User: How can a nanobody grip a helical surface where charged side chains lie next to a patch of leucine, isoleucine and tyrosine? The target is a DUF3806 domain-containing protein from Corynebacterium.

Target sequence: MENSDAPRILALADDEREWLAARLTAAAKAGLLADQEALIDSFDGSRDDWHARPLGERGSAAMLVNIYGAAFGQLLSEEFDLEWCVVEREGTDQIGLYGAAGRLVFFPLQTVAQRWEDPAQRSLADLLAQARESLRAVQGEG

Starting nanobody: QVQLVETGGGLVQPGGSLRLSCTASGFKVSYHSMTWYRQAPGKQRELVAVIDALSVDTNYTDSVRGRFTISRDNTKNMVYLQMNSLKPEDTAVYYCNVGRSSSWGQGTQVTVSS

Predicted starting complex, target first:
């Protein structure tokens, strides 16, 4: 059923570009784009702080998580020469990265959001290492 | 080790203003969500304000919204609470904290009285 529908790769629309740029601007102000240890430590610390608060004292983490996801994606996009895009499949649109002449598509925002909710509270460092290993393998096929 | 030192409290008349400061050591304020709590005599400690790790979002308990402002200075590793239009019901000991820490400072007393 789902295997016959190839996703479409689209350019970011103006509102999507503005949305992403705002998150990347916030990440840059926080030093997350120039220093991956700052990105890792800030994500791990913020996630742990947020989950440690009682449920009644938590606010939404959506903006914060998206800033980390954008920073994570931007770091990998520059390292592996990937482009921000929209992936459209079955009436849903998701911001992602593509490269390797279309052989590679991944979703840094959702990937980081899943790590934010990881009950084992594994470090973003492990996620970054896993992503790099996967990206190197695909690009090495050349 | 984590340490938090609150300063800036005092005696002020209703309608007045105070600015509280929280000096943090043992961790980087920039990597954490920071909070202000307060505790009046005989009451439980209550959340007053939160600023997230990236200073993108803040939240306030309803009774202080529009009157209090949380902020931080990452280069000085400090968090602030600007309190305007103070009322007698704001009288409490004010504490800052970091989300995972069970370490509390001694707090700073704010007294709003005629």
């Amino acid at each position: 059923m789902e295997n016959s529908d190839a996703p479409r790769i689209l350019a970011l629309a103006d509102d999507e570009r503005e949305w992403l740029a705002a998150r990347l601007t916030a990440a840059a102000k926080a030093g997350l784009l120039a220093d991956q240890e700052a990105l890792i430590d800030s994500f791990d610390g913020s996630r742990d702080d947020w989950h440690a608060r009682p449920l009644g004292e938590r606010g939404s983490a959506a903006m914060l998580v998206n800033i980390y996801g954008a920073a994570f994606g931007q770091l990998l996009s520059e390292e592996f020469d990937l482009e921000w895009c929209v992936v459209e499949r079955e009436g849903t649109d998701q911001i992602g990265l593509y490269g390797a002449a279309g052989r590679l598509v991944f979703f840094p925002l959702q990937t980081v959001a899943q790590r934010w909710e990881d009950p084992a509270q594994r470090s973003l460092a492990d996620l970054l290492a896993q992503a790099r290993e996967s990206l190197r393998a695909v690009q090495g096929e050349g | 080790q984590v340490q938090l030192v609150e300063t800036g409290g005092g005696l002020v008349q209703p309608g007045g203003s105070l600015r509280l400061s929280c000096t943090a050591s043992g961790f980087k304020v920039s990597y954490h969500s920071m909070t202000w709590y307060r505790q009046a005599p005989g009451k439980q400690r209550e959340l007053v304000a939160v600023i997230d790790a990236l200073s993108v979002d803040t939240n306030y308990t309803d009774s202080v919204r529009g009157r209090f402002t949380i902020s931080r200075d990452n280069t000085k590793n400090m968090v602030y609470l600007q309190m305007n239009s103070l009322k007698p019901e704001d009288t409490a000991v004010y504490y800052c904290n970091v989300g995972r820490s069970s370490s509390w400072g001694q707090g700073t007393q704010v007294t709003v009285s005629s």

Expert: It has to cover the nonpolar patch while giving partners to the polar groups it buries. All structures and binding effects here are computed, not measured, and numbering is sequential along each chain.

In the starting binder's CDR1, Y31 lies against target A38, D41 and S42, while H32 and the backbone of S33 hydrogen-bond to target D49. In CDR2, L54 meets target L32, L64, I67 and Y68, flanked by binder D52 and V56. Each round is compared with the parent, the best design so far.

User: What does S102N do?

Expert: Predicted affinity rises, and N102 is kept. Neither residue at this CDR3 position steadily touches the target. Binder S33 gains a hydrogen bond to target R53, so the benefit may be indirect.

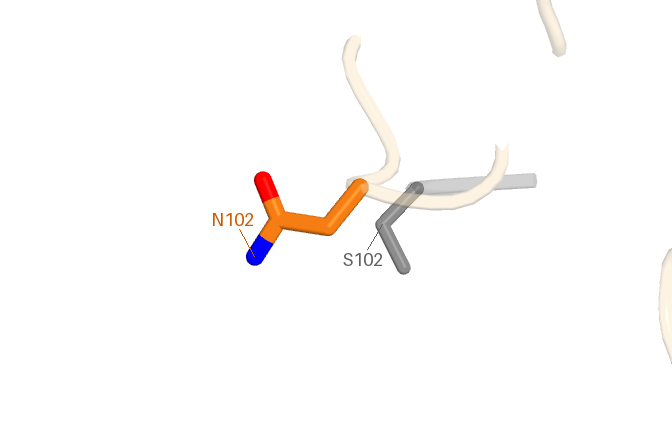
S102N, with no target residue near enough to draw; close-ups show old side chains in gray, new ones in orange and target residues in blue. In every panel, a dashed line is a polar contact in that particular model; the discussion ignores those that don't recur across predictions.

User: And A53P, in CDR2?

Expert: It comes out far behind in the prediction and is dropped. Alanine only grazes target S42, S46 and Y68, and the proline variant cannot be placed reliably. Proline restricts the backbone, but these light contacts do not explain the loss.

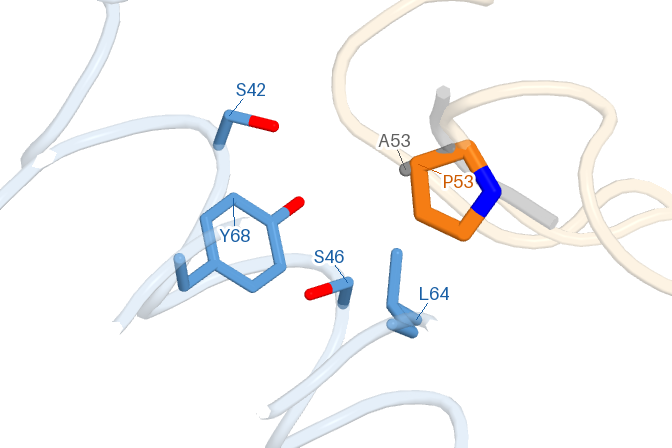
A53P beside target S42, S46, L64 and Y68.

User: What about L54M?

Expert: Predicted affinity falls sharply, so leucine stays. Its fit against target L32, L64, I67 and Y68 gives way to an uncertain binding mode. Methionine is also nonpolar, but longer and unbranched, which suggests that shape matters here.

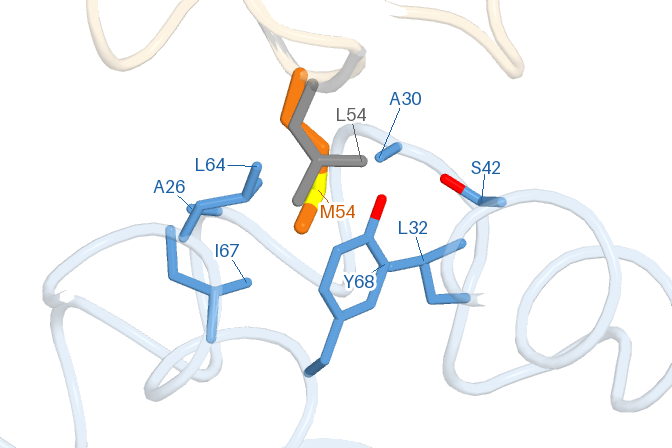
L54M among target L32, L64, I67 and Y68.

User: How does Y31T fare?

Expert: It is expected to be a weaker binder, and the parent stands. Tyrosine rests on target D41 and S42 and forms a backbone-to-backbone hydrogen bond with S46. Threonine yields no dependable pose, perhaps because it covers less of the helix.

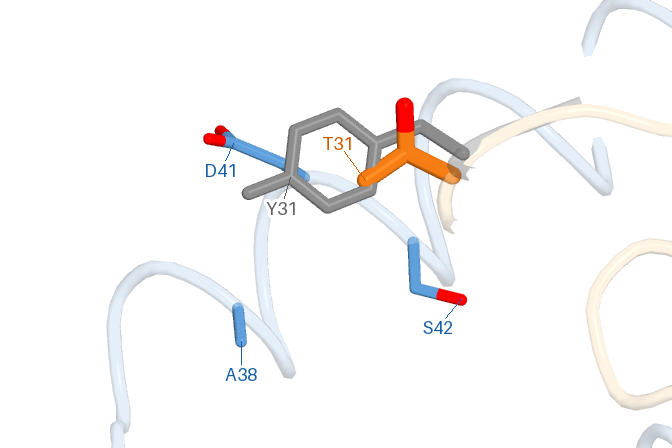
Y31T near target A38, D41 and S42.

User: What happens with L54F?

Expert: The substitution is predicted to be very harmful and is discarded. No clear arrangement replaces leucine's packing, and a rigid ring may be too bulky for the space by target L64, I67 and Y68.

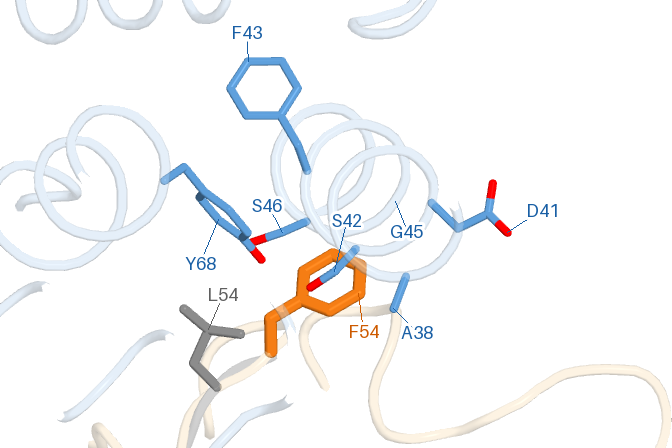
L54F laid onto the earlier design's pose, with target S42, F43, S46 and Y68.

User: And H32N?

Expert: Predicted affinity falls steeply, so histidine remains. It sits against target G45 and D49 and hydrogen-bonds to the latter, whereas the variant's placement is unresolved. Asparagine can donate hydrogen bonds too, but may lack the ring's reach and packing surface.

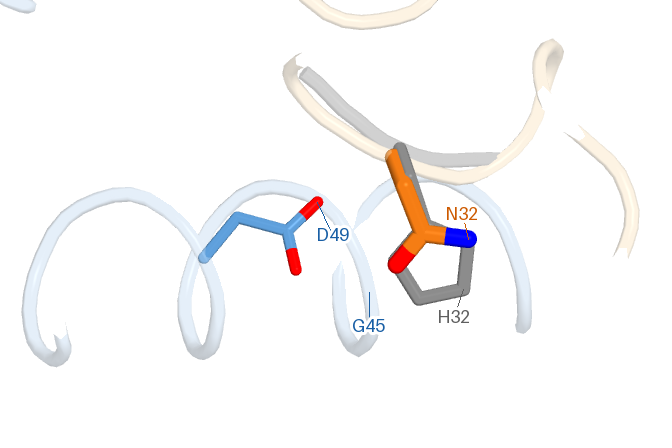
H32N overlaid on the earlier pose, beside target G45 and D49.

User: What about Y31N together with D52N?

Expert: The pair comes out behind in the prediction and is not kept. Binder N31 retains the contacts with target D41, S42 and S46, and binder N52 still meets target L64. The hydrogen bond from binder S33 to target R53 disappears, but neither substitution can be singled out as the cause.

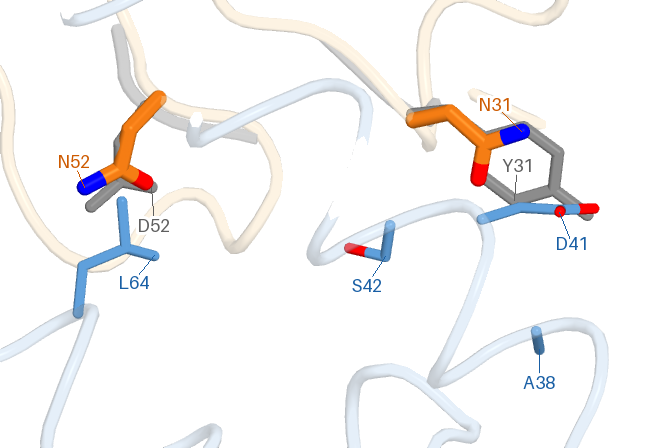
Y31N and D52N with target A38, D41, S42 and L64.

User: How does H32T compare with the parent?

Expert: A much weaker binder is expected, and it is set aside. Histidine's contacts with target G45 and D49 have no reliable counterpart in the model. As with asparagine, a smaller polar side chain seems unable to stand in for the ring.

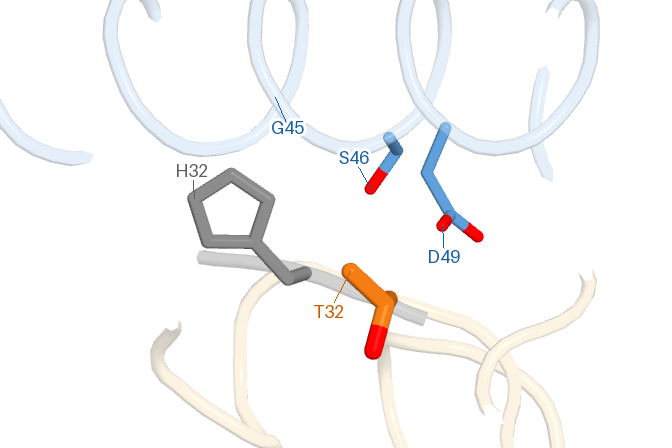
H32T near target G45, S46 and D49.

User: What do V50W and L54Q do together?

Expert: They are predicted to be very harmful, and neither is retained. In the parent, V50 just brushes target R53 and L54 covers the nonpolar patch; the variant has no convincing pose. Burying glutamine's amide could be costly, as could accommodating tryptophan.

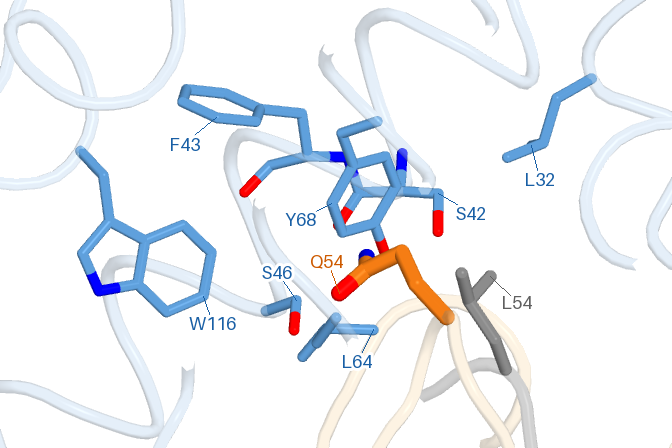
L54Q placed on the earlier pose, with target L32, L64, Y68 and W116.

User: And S33L with L54S?

Expert: Predicted affinity falls a long way, leaving the parent unchanged. Binder S33 bonds to target D49 and R53 in the parent, but the variant's contacts are uncertain. It lacks both the hydroxyl at 33 and the nonpolar bulk at 54, and either could matter.

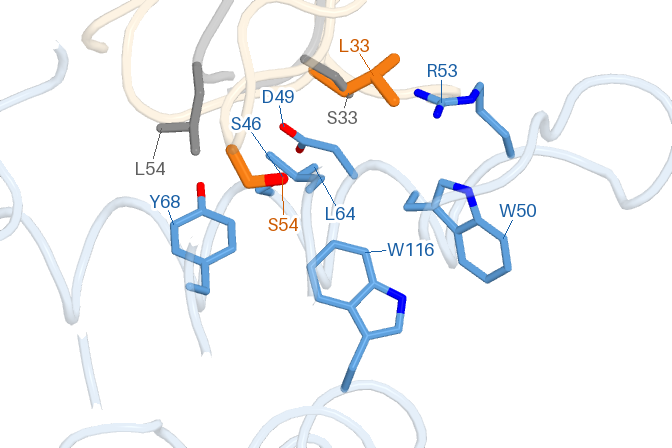
S33L and L54S on the earlier pose, with target D49, R53, L64 and Y68.

User: What about Y31D plus G99Y?

Expert: This design comes out far behind in the prediction and is dropped. The parent's Y31 lies on target D41 and S42, and its G99, in CDR3, skims target D49. With no trustworthy pose for the variant, repulsion from target D41 and crowding by the new tyrosine remain guesses.

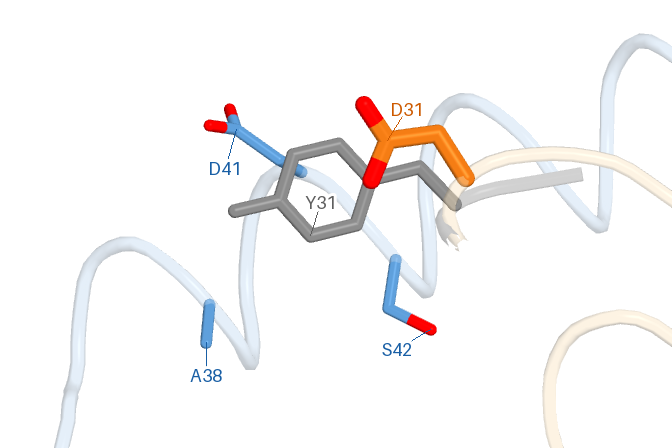
Y31D superimposed on the earlier pose, near target A38, D41 and S42.

User: What does V29F do in CDR1?

Expert: It is predicted to be helpful and joins the parent. Neither side chain holds a steady target contact, so phenylalanine may act by reshaping the loops. Binder V50 now packs against target R53, and binder V56 against target L64. Packing is lost between binder Y37 and target E57, and between binder L54 and target L32.

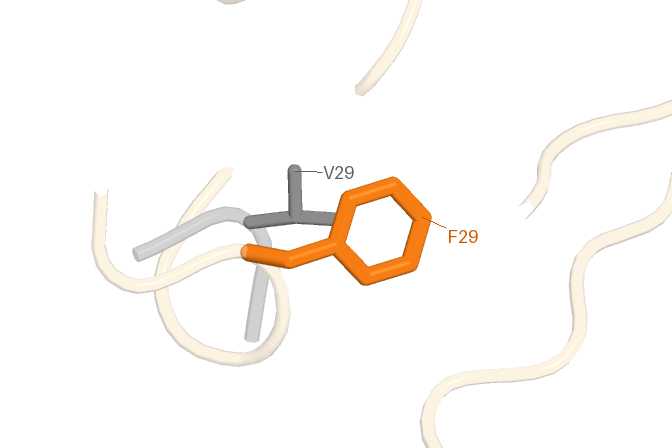
V29F, with no target residue close enough to show.

User: On that parent, how does L54F with G99F fare?

Expert: It is expected to bind much more weakly and is not carried forward. Leucine's contacts with target L64, I67 and Y68 and glycine's light touch on D49 give way to an unsettled pose. L54F alone is unfavorable on the earlier parent, so it may suffice to explain this.

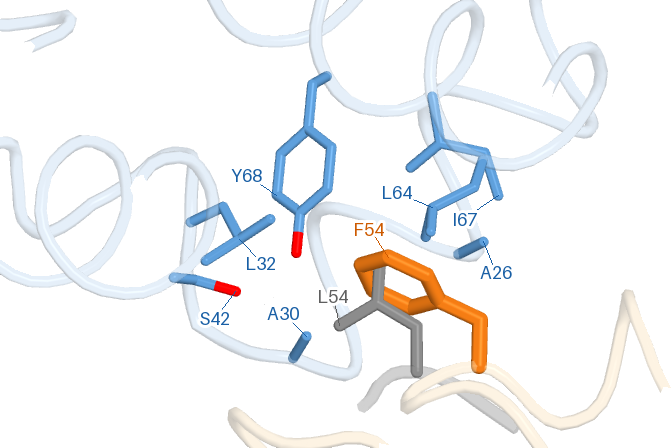
L54F among target L32, L64, I67 and Y68.

User: And L54V?

Expert: Predicted affinity falls, so leucine is retained. Valine touches target A30 and L64 but loses I67 and Y68, and binder V50 no longer packs against target R53. The shorter side chain apparently cannot span the patch.

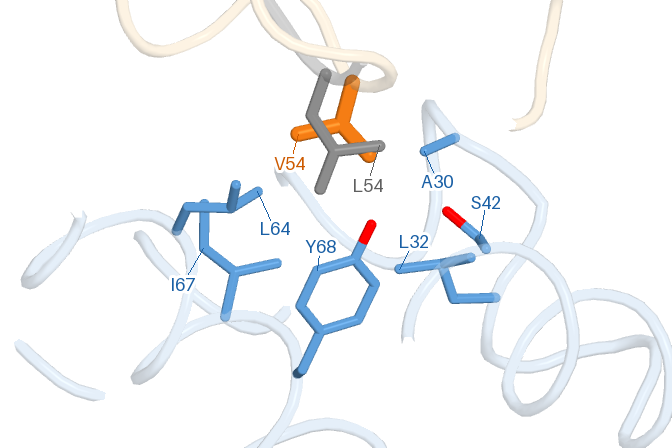
L54V with target A30, L64, I67 and Y68.

User: What about D57S, in CDR2?

Expert: It comes out ahead in the prediction and becomes the parent. Aspartate hydrogen-bonds to the backbone of target L64, while serine only grazes target S60 and M63. Contacts alone do not explain the gain; possibly that bond fails to repay the cost of stripping water from a carboxylate.

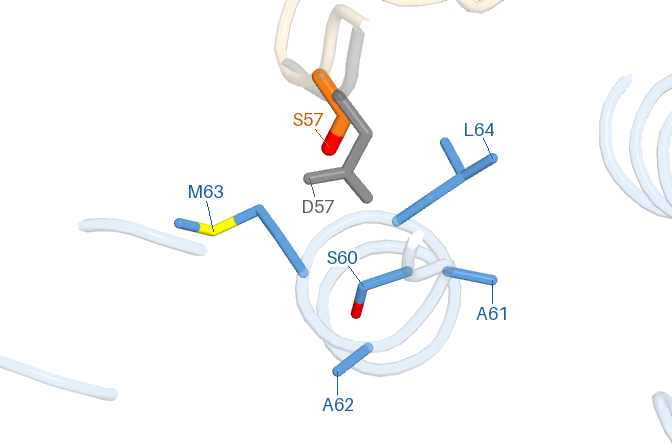
D57S beside target S60, M63 and L64.

User: How does S33F do?

Expert: It is predicted to be harmful, and serine stays. Phenylalanine keeps the backbone hydrogen bond to target D49 and packs against target S46, D49, W50 and L64. However, the bond to target R53 goes, and binder Y31 loses target A38. The ring may gain its contacts by shifting CDR1.

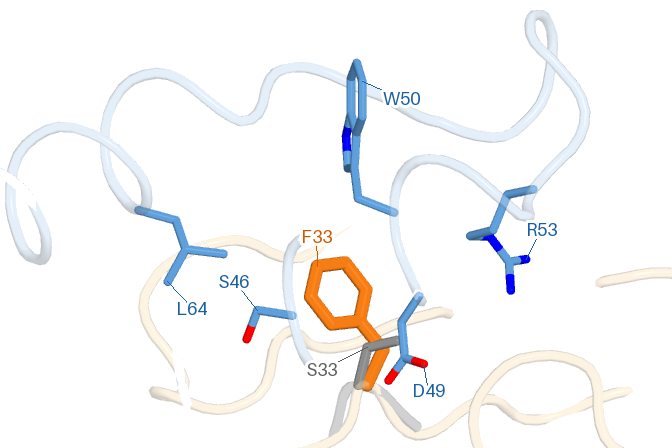
S33F among target S46, D49, W50, R53 and L64.

User: And A53P combined with R100K?

Expert: Predicted affinity rises, and both are kept. Proline settles against target S46, which alanine only brushes. In CDR3, arginine's salt bridge with target E57 and packing against target P54 give way to lysine resting on target A52. Binder S33 also loses its bond to target R53.

A53P alone fares badly on an earlier parent, so its effect seems to depend on context. The difference could come from R100K, V29F or D57S, and this round does not separate them.

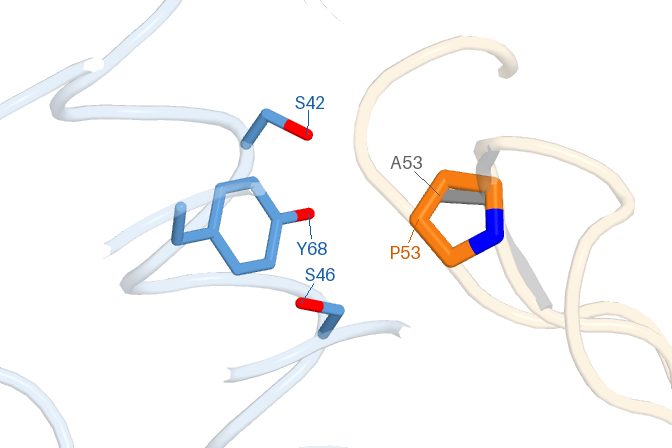
A53P near target S42, S46 and Y68.

User: Which design is best overall?

Expert: The one carrying V29F, A53P, D57S, R100K and S102N. It comes out far ahead of the start in the prediction, with a confidently modelled interface.

Final sequence: QVQLVETGGGLVQPGGSLRLSCTASGFKFSYHSMTWYRQAPGKQRELVAVIDPLSVSTNYTDSVRGRFTISRDNTKNMVYLQMNSLKPEDTAVYYCNVGKSNSWGQGTQVTVSS

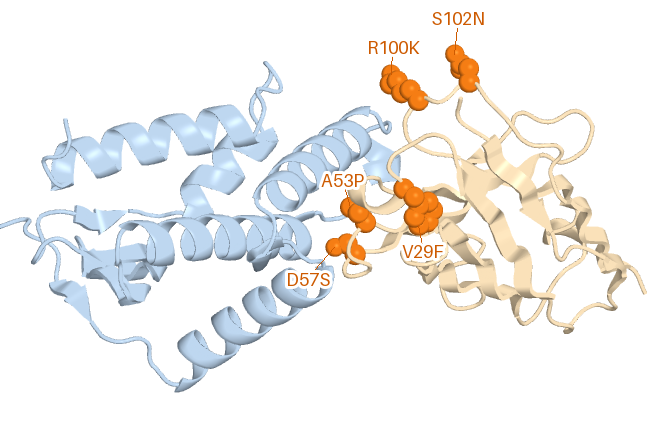
The final complex, with the target pale blue, the binder pale orange and side chains that differ from the start as orange spheres.

User: So what does this target want from a binder?

Expert: The predictions favor an interface carried by CDR1 and CDR2. In CDR1, they favor tyrosine at 31 lying along target A38, D41 and S42, histidine at 32 bonding to target D49, and a small serine at 33 whose backbone bonds to the same aspartate.

In CDR2, they favor leucine at 54, nonpolar and sized to span target L64, I67 and Y68, with binder D52 and V56 covering more of that patch. Around this core, binder P53 meets target S46, binder V50 meets target R53, binder K100 meets target A52, and binder L47 and N59 engage target E57. The binder also does better in the predictions with serine at 57, and with F29 and N102 away from direct contact.

The predictions argue against making binder position 54 longer, shorter or aromatic, against small polar replacements for H32, and against threonine at 31 or phenylalanine at 33. Polar residues at 54, aspartate at 31 and large rings at 50 or 99 are also suspect, though they appear only in paired substitutions.